# Side-chain changes in a nanobody against a DUF924 domain-containing protein

The target was a DUF924 domain-containing protein from Gammaproteobacteria.

Target sequence: MQYKDVLDFWFNELEVKDWFAKNLDLDEQIRQRFGKLHQSAVQCELYSWREMPEGRLAEIIVLDQFSRNLYRDSAKAFAADALALALAQQAVQLGEDNKLTSEQKSFLYMPICIASPC

Starting nanobody (numbered sequentially, like the target): QVQLVESGGGLAQAGGSLRLSCAASGRTSDIRIMAWFRQPPGKEREFVAAGDWIVGVTYYADSVKGRFTISRDNAKNTVYLQMNSLKPEDTAVYYCAAFKDLFIAADYDKAYWGQGTQVTVSS

Here is the predicted structure of the unmutated complex.
């Protein structure tokens, strides 16, 4: 599983409406396809993805977005928030966010709340 | 803690235009994303458009892309939906929504919603 598989899924396979809808079938697709990857992400095993701006973004999407899909209505949905936040902050501090599209930046910055501008 | 009030709905002819407004009040500093949804007669509420103004990016459902434009007043508490080239299929109650963040598959049920404004497009 490569970080490009996550990006292709999120930005190319999904429609924009899928980001704005509760969809249990989508949740099941994420679980079956990326569930093992999510376990690796929360154990910090995807650190090699941080060599590329898109890899940093993909890791953050797995930790931040997929957690919500996998653990809907559970506190576990938020268990990786601190890790996702730290990775987003580091990407911004290193200027790696400037190498991404505006659409990609929207998701890179998502762990950073509105009270934590970069 | 956030109140949203839509206005600007009404009757239009196919091919015509309408402009919807959504005024936000209350604890608006908690809002990152403002969006428009619609509920066609007998159907579920569906996404129309959203704006993330921290990044300066807008999102559109494929069915409205190129016809509708979401924008924000520089005063920051009002968003607009400019609806051009209207079709009868655009007939719906339009709702303004506000989200703390884009964790949207999980956060949809926790959004702030307006009461809605009716848009009717006749042939």
């Amino acid at each position: 599983m490569q970080y490009k598989d996550v990006l292709d899924f999120w930005f190319n396979e999904l429609e924009v409406k899928d980001w704005f809808a509760k969809n249990l079938d989508l949740d099941e697709q994420i679980r079956q396809r990326f569930g093992k990857l999510h376990q690796s992400a929360v154990q910090c095993e995807l650190y090699s993805w941080r060599e590329m701006p898109e890899g940093r973004l993909a890791e953050i999407i797995v930790l931040d977005q997929f957690s919500r899909n996998l653990y809907r209505d559970s506190a576990k949905a938020f268990a990786a928030d601190a890790l996702a936040l730290a990775l987003a902050q580091q990407a911004v501090q290193l200027g790696e966010d400037n190498k991404l599209t505006s659409e990609q930046k929207s998701f890179l910055y998502m762990p950073i709340c509105i009270a934590s501008p970069c | 803690q956030v109140q949203l009030v839509e206005s600007g709905g009404g009757l239009a002819q196919a091919g015509g235009s309408l402009r919807l407004s959504c005024a936000a009040s209350g604890r608006t500093s908690d809002i990152r994303i403002m969006a428009w949804f619609r509920q066609p007669p007998g159907k579920e509420r569906e996404f129309v458009a959203a704006g993330d103004w921290i990044v300066g990016v807008t999102y559109y459902a494929d069915s409205v892309k190129g016809r509708f434009t979401i924008s924000r007043d520089n005063a920051k508490n009002t968003v607009y939906l400019q609806m051009n080239s209207l079709k009868p299929e655009d007939t719906a109650v339009y709702y303004c929504a506000a989200f703390k963040d884009l964790f949207i598959a999980a956060d949809y049920d926790k959004a702030y919603w307006g009461q809605g404004t009716q848009v009717t497009v006749s042939s």

All structures and effects on binding described here were computed rather than measured, and may be mistaken.

## Trial 1

The starting nanobody, the first template, received four changes: D to A at position 52 in CDR2, and F to S at position 103, I to K at position 104 and K to V at position 110 in CDR3. D52 had hydrogen-bonded to target S106, F103 had lain against target Q65, R68 and M110, I104 had covered target W19 and F20, and K110 had grazed target F78.

The calculation disfavored the variant. The binder shifted, and none of the new residues made more than a glancing contact. Losing hydrophobic packing and a hydrogen bond together probably loosened the fit.

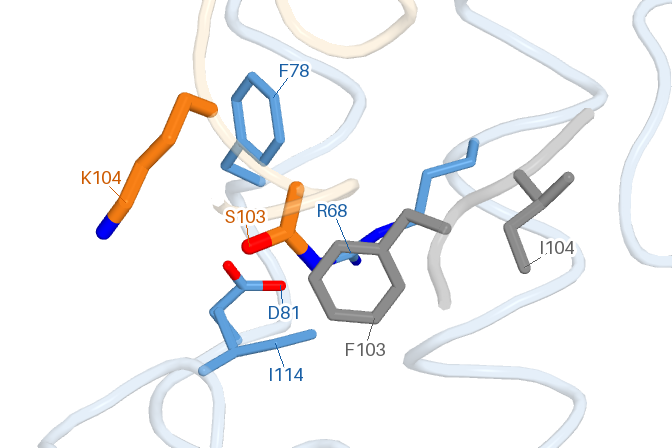
F to S at position 103 and I to K at position 104 near target R68 and F78, with the old binder laid onto the new pose (old side chains gray, new ones orange, target residues blue). These views use one predicted model apiece and draw its polar contacts as dashes; a bond that most other predictions lack is treated as absent in the text.

## Trial 2

The changes were I to E at position 31 in CDR1 and Y to I at position 59 in CDR2. I31 had no lasting contact, whereas Y59 rested on target V16, W19, F20 and E103 and hydrogen-bonded to target S106.

This pair was strongly disfavored. E31 also stayed clear of the target, and I59 reached only target S106. The likelier cause was position 59, where a short branched chain could not span the surface covered by the ring.

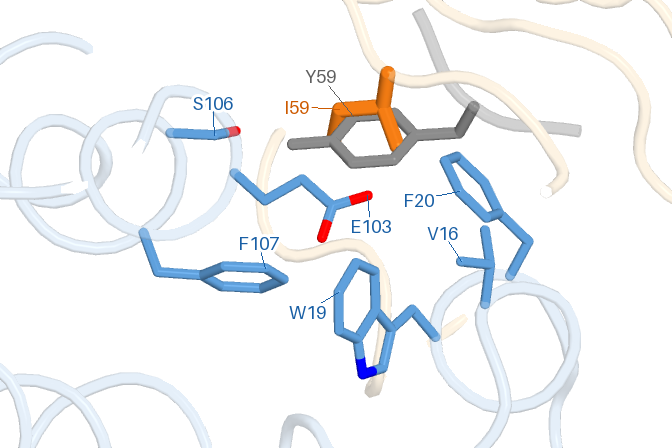
Y to I at position 59, with target V16, W19, F20 and S106.

## Trial 3

CDR1 received R to K at position 32 and I to V at position 33. R32 had hydrogen-bonded to the backbone of target Y109 and lain along target M110 and I114; I33 had only brushed target F20.

The calculation was essentially indifferent, and the template was retained. K32 bonded instead to the backbone of target C113, and V33 settled against target F20. Binder Y59 lost its hydrogen bond, but the conservative replacements seem to have offered comparable contacts overall.

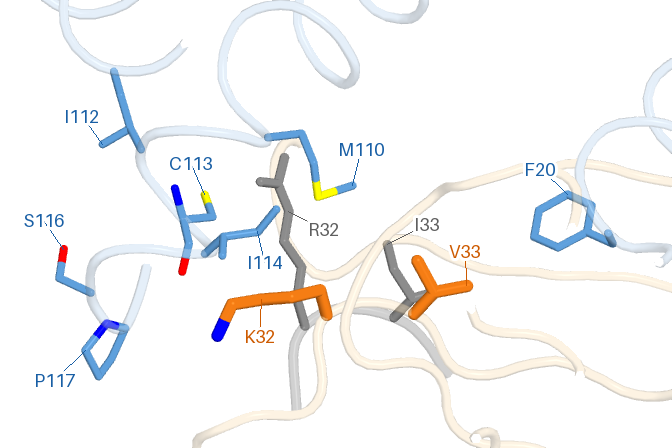
R to K at position 32 and I to V at position 33, with target F20, M110 and C113.

## Trial 4

In CDR3, L to F at position 102 was combined with I to G at position 104. L102 had scarcely reached target M110, while I104 lay on target W19 and F20.

The calculation favored this variant, which became the template. F102 nestled against target F20, F107 and M110, and G104 formed a main-chain hydrogen bond with target W19. Binder I33 also engaged target F20, and binder D101 bonded to target Q65. The larger ring plausibly filled a hydrophobic hollow while glycine let the loop approach, although their contributions were not separated.

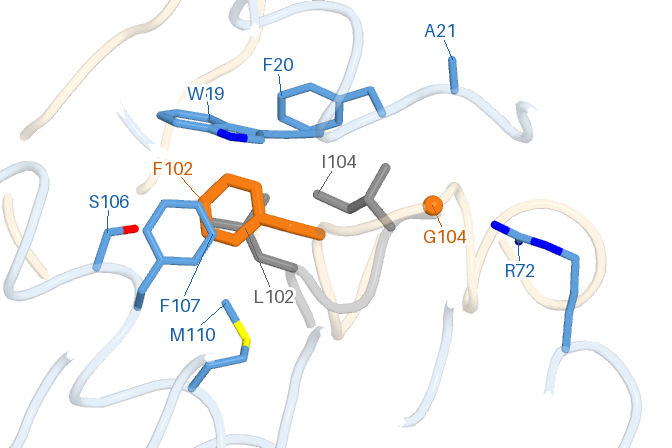
L to F at position 102 and I to G at position 104, with target W19, F20, F107 and M110.

## Trial 5

This trial paired Y to Q at position 59 with A to V at position 106 in CDR3. In the template, Y59 contacted target V16, W19 and E103, and A106 contacted target R68.

The result was heavily disfavored. Q59 kept target V16 and hydrogen-bonded to target E103 but left target W19, while V106 still met the same arginine. A new polar bond apparently did not replace aromatic packing.

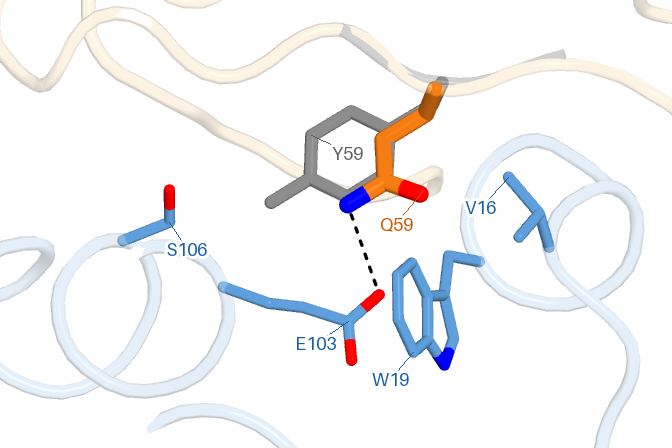
Y to Q at position 59, with target V16, W19 and E103.

## Trial 6

Two alanines were enlarged: A to F at position 50 in CDR2 and A to V at position 105 in CDR3. A50 had sat against target F20, and A105 had skimmed target W19, A21 and K22.

The calculation disfavored the pair by a wide margin. F50 touched target V16 and F20, and V105 met target R68 and bonded through its backbone to target R72. However, binder R32 and D101 lost hydrogen bonds to target S106 and Q65, respectively. Crowding around target F20 was one possible cause.

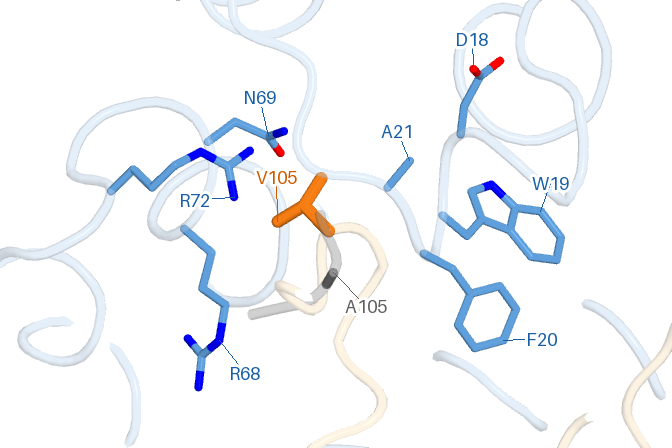
A to V at position 105, with target W19, R68 and R72.

## Trial 7

The changes were I to K at position 33, D to E at position 101, F to I at position 102 and G to Y at position 104. I33 had touched target F20, and F102 target F20, F107 and M110. D101 had engaged target Q65, R68 and I114, and G104 the backbone of target W19.

The combination was disfavored. E101 retained a salt bridge to target R68, and Y104 kept the main-chain bond while covering target W19 and F20. Yet K33 left target F20, and I102 held only target M110, so poorer hydrophobic filling may have outweighed the added ring.

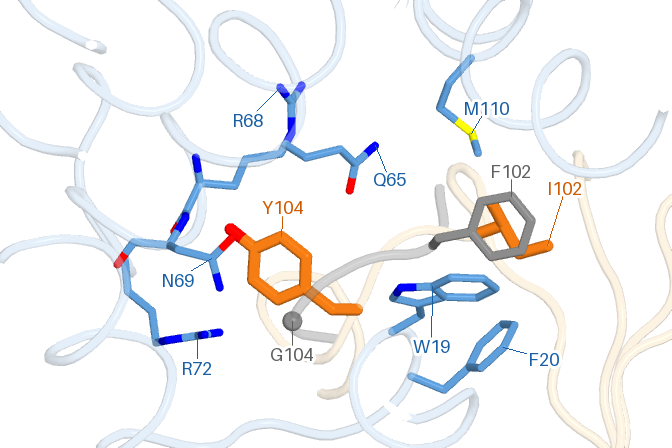
F to I at position 102 and G to Y at position 104, with target W19, F20 and M110.

## Trial 8

V to S at position 55 in CDR2 accompanied F to Y at position 103, A to R at position 106 and D to G at position 109 in CDR3. V55 had contacted target K105, S106 and Y109, and F103 target W10, D18, W19, Q65 and N69. A106 had touched target R68, and D109 had formed a salt bridge with target K22.

The calculation strongly disfavored this set. S55 kept only target S106, Y103 moved to target R68 and F78, and G109 lost contact. R106 reached across target W19, F20 and A21 but approached the similarly charged target R72. Lost packing, the missing salt bridge and repulsion could all have contributed.

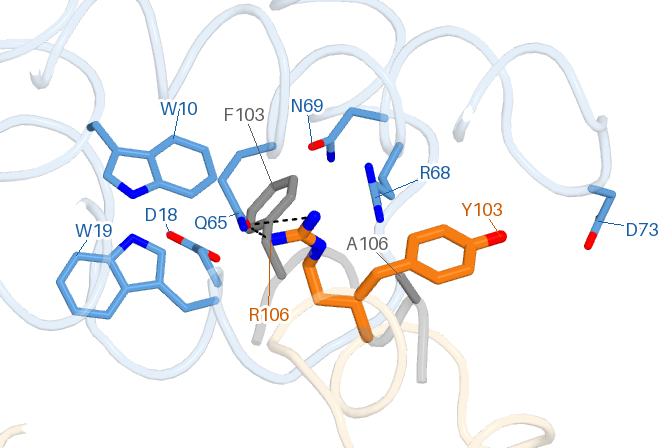
F to Y at position 103 and A to R at position 106, with target W19, Q65 and R68.

## Trial 9

CDR3 received F to Y at position 102 and A to I at position 105. F102 had occupied the hollow at target F20, F107 and M110, and A105 had lightly touched target W19, A21 and K22.

These changes were disfavored. Y102 lay against target R68, M110 and I114, away from both phenylalanines. I105 reached target W10, D18 and N69, while binder F103 lost target W10 and W19. The hydroxyl may have suited the hollow poorly, or isoleucine may have displaced the loop.

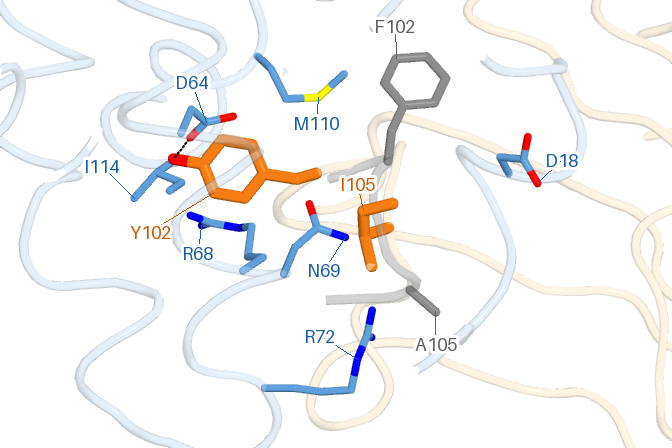
A to I at position 105 and F to Y at position 102 near target N69, R68 and M110, with the old binder laid onto the new pose.

## Trial 10

Both changes lay in CDR2: D to N at position 52 and V to P at position 57. D52 had hydrogen-bonded to target S106, and V57 had grazed target S102 and S106.

The variant was sharply disfavored. Both new residues made only faint contact, and the bonds from binder positions 32 and 52 to target S106 disappeared. Asparagine is a weaker acceptor than aspartate, and proline restricts the backbone; either could have disturbed this region.

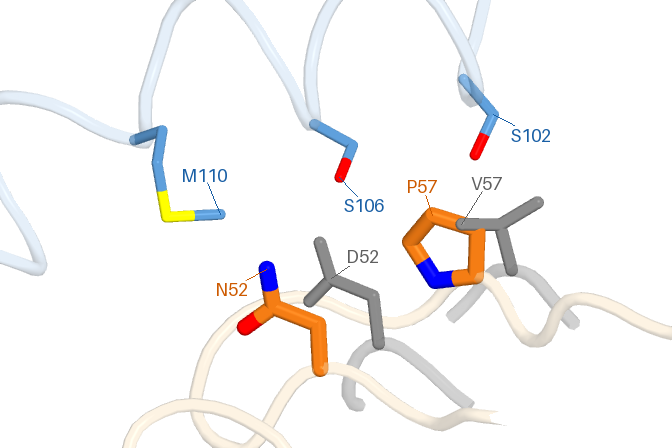
V to P at position 57 and D to N at position 52, with target S102 and S106.

## Trial 11

CDR2 next received I to F at position 54 and V to T at position 55. I54 had rested on target C118, and V55 on target K105, S106 and Y109.

The calculation disfavored the pair. F54 added contact with target Y109, but T55 lost target K105, and binder I33 and D101 lost contacts elsewhere. As with serine earlier, a hydroxyl at position 55 may have been a poor match for a largely nonpolar contact.

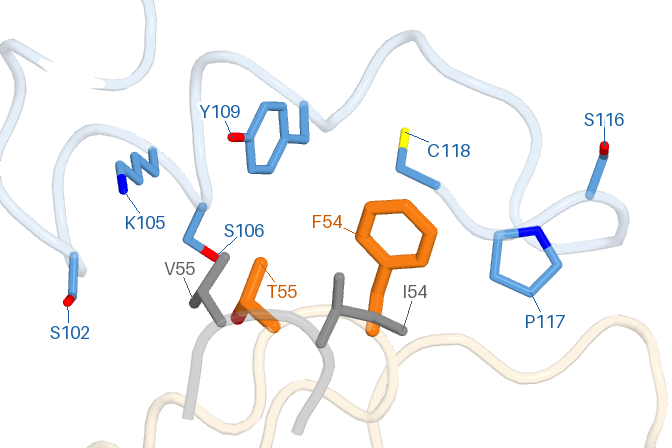
V to T at position 55 and I to F at position 54, with target K105, Y109 and C118.

## Trial 12

The changes were F to A at position 102 and F to N at position 103. The first ring had contacted target F20, F107 and M110, and the second target W10, D18, W19, Q65 and N69.

Together they were disfavored. A102 still touched target F107 and M110 but no longer target F20, while N103 hydrogen-bonded to target Q65 and N69. The amide found suitable partners, so the underfilled hollow at position 102 was the more plausible liability.

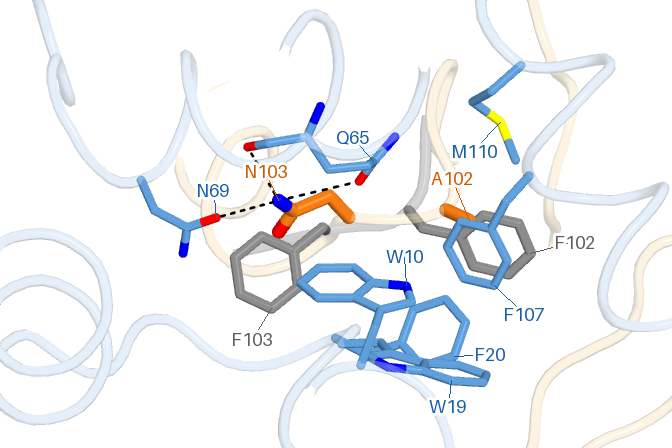
F to N at position 103 and F to A at position 102, with target F20, Q65, N69 and F107.

## Trial 13

Y to T at position 59 was tested with Y to E at position 108 in CDR3. Y59 had spanned target V16, W19 and E103, whereas Y108 had only brushed target F20.

Once computed, this design was heavily disfavored. T59 retained only target V16, and E108 touched target A21. Like isoleucine and glutamine, threonine lost target W19, which suggested a need for the ring, although each had been tested alongside another change.

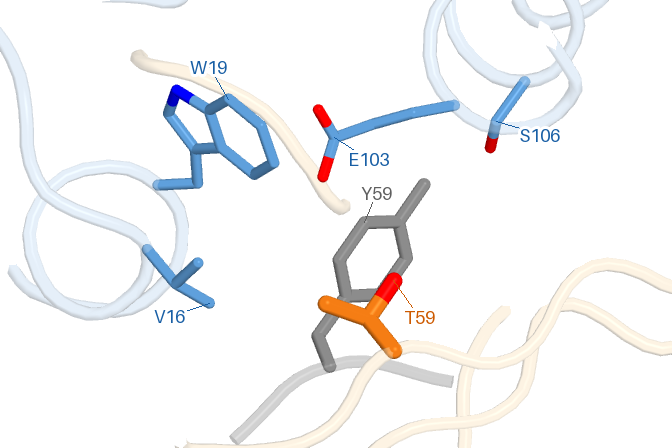
Y to T at position 59, with target V16, W19 and E103.

## Trial 14

This trial combined R to L at position 32 with V to N at position 57. R32 had bonded to the backbone of target S106 and lain against target M110 and C113. V57 had made slight contact with target S102 and S106.

The pair was favored by the calculation and carried forward as the template. L32 rested on target C113 and I114, N57 hydrogen-bonded to target S102 and S106, and binder I54 gained target S106 and Y109. Each change seemed to match its surroundings, with leucine facing nonpolar side chains and the amide facing serine hydroxyls.

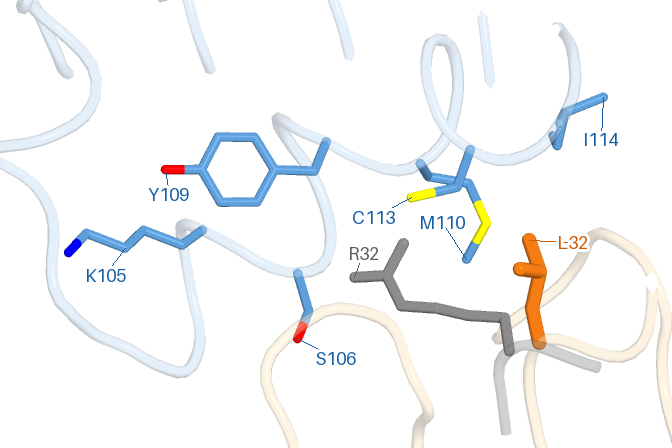
R to L at position 32, with target M110, C113 and I114.

## Trial 15

The changes were I to W at position 54 and A to Q at position 105. I54 now lay across target S106, Y109, M110 and C113, and A105 skimmed target W19 and R72.

The calculation neither favored nor disfavored the variant, so the template stood. W54 bonded to the backbone of target S106 but lost target M110. Q105 covered target W19 and F20 and hydrogen-bonded to target W19, N69 and R72. The contacts did not explain why these additions brought no predicted gain.

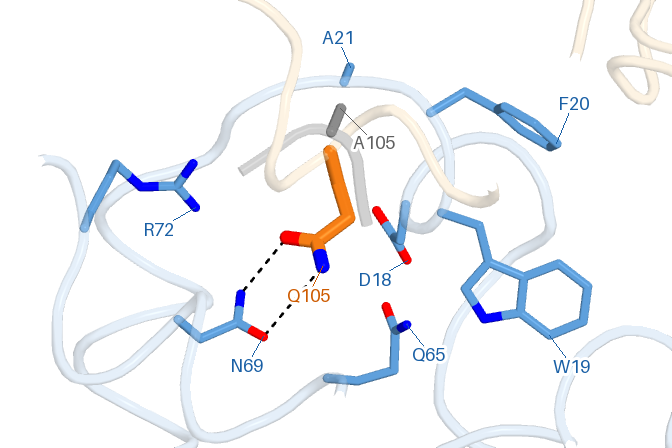
A to Q at position 105, with target W19, F20, N69 and R72.

## Trial 16

Four residues were enlarged: L to Y at position 32, I to F at position 54, A to Y at position 105 and A to Q at position 106. L32 had touched target C113 and I114, and I54 target S106, Y109, M110 and C113. A105 had grazed target W19 and R72, and the backbone of A106 had bonded to target R72.

This set was disfavored. Y32 bonded to the backbone of target C113 but lost target I114, F54 lost target Y109, and Y105 and Q106 made only marginal contact. The extra bulk apparently sacrificed existing interactions for little return.

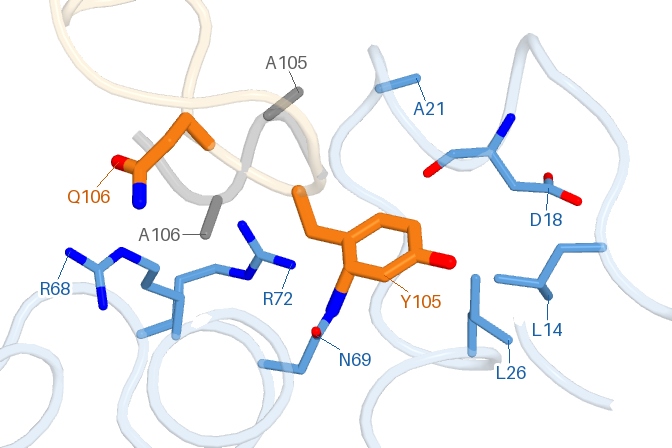
A to Y at position 105 and A to Q at position 106, with target A21, R68 and R72.

## Trial 17

W to R at position 53 in CDR2 joined D to G at position 101, F to N at position 103 and D to P at position 107 in CDR3. W53 had brushed target C118, D101 had touched target I114, and F103 had lain on target W19, F20 and F107. D107 had sat near the similarly charged target D73.

The calculation favored the combination, making it the new template. R53, G101 and P107 made little contact, but N103 hydrogen-bonded to the backbones of target W19 and Q65 and to target N69 and R72. Binder G104 lost its bond to target W19, Y108 gained target A75 and F78, and D109 formed a salt bridge with target R68. The polar network and reduced repulsion probably helped, and, unlike in trial 12, N103 had F102 beside it.

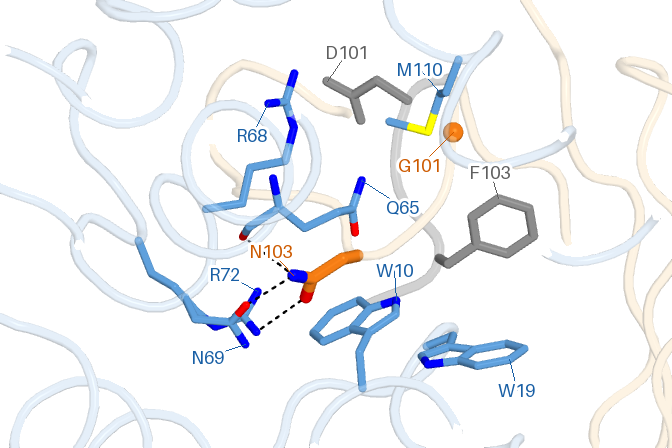
F to N at position 103 and D to G at position 101 near target W19, Q65, N69 and R72, with the old binder laid onto the new pose.

## Trial 18

R to W at position 53 was paired with F to I at position 102. R53 had scarcely touched target C118, while F102 contacted target F20, S106, F107 and M110.

The calculation disfavored this variant. W53 remained peripheral, and I102 touched target W19, F20, F107 and M110. However, binder N103 and G104 lost their bonds to target R72, and binder A105 left target R68. The phenyl ring may therefore have positioned the loop as well as filling the hollow.

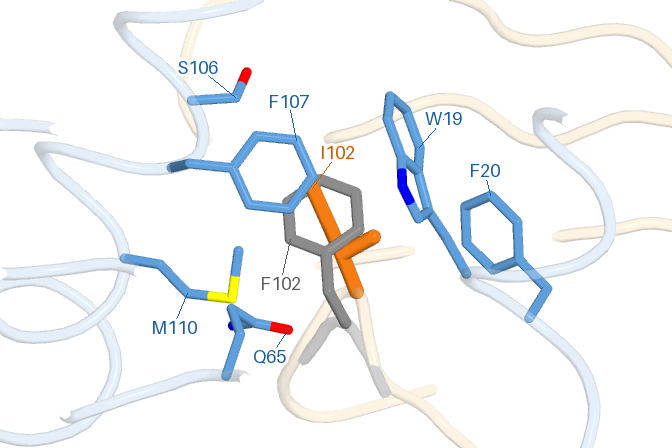
F to I at position 102, with target W19, F20, F107 and M110.

## The final design and the preferences of the target

The best design was that of trial 17, which also carried the changes from trials 4 and 14. The calculation strongly favored it over the starting nanobody, and its interface was predicted with confidence.

Final sequence: QVQLVESGGGLAQAGGSLRLSCAASGRTSDILIMAWFRQPPGKEREFVAAGDRIVGNTYYADSVKGRFTISRDNAKNTVYLQMNSLKPEDTAVYYCAAFKGFNGAAPYDKAYWGQGTQVTVSS

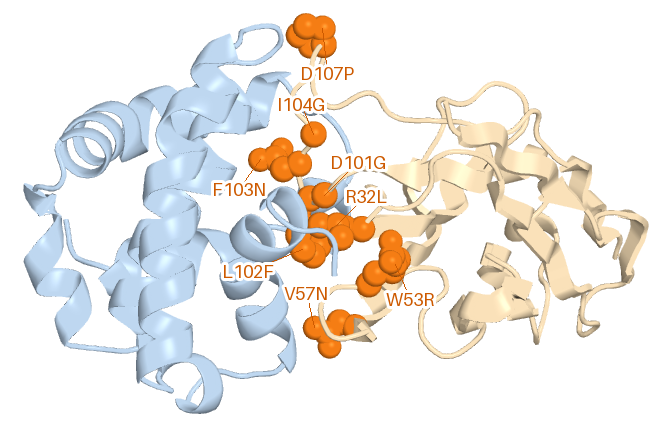
The final complex, with the target pale blue, the binder pale orange and the side chains that differ from the start as orange spheres.

Because changes were always tested in groups, the preferences at single positions remained inferences. The predictions favored a hydrophobic core around target F20, supplied by binder I33, F37, F47, A50, Y59 and F102. Tyrosine at position 59 and phenylalanine at position 102 were the most consistent preferences, since every variant replacing either was disfavored. Along the target helix from S102 to I114, the predictions favored aliphatic side chains at binder positions 32, 54 and 55, with D52 and N57 accepting or donating hydrogen bonds at the target serines.

In CDR3, the favored arrangement placed an amide at position 103 among target W19, Q65, N69 and R72, followed by small residues at positions 104 to 106. It also set an aromatic ring at position 108 against target F78 and an acid at position 109 against target R68. The predictions argued against extra bulk at binder positions 50 and 106, hydroxyl side chains at position 55, proline at position 57, and like charges near target R72 or D73. Added contacts were not favored when they came at the expense of the core.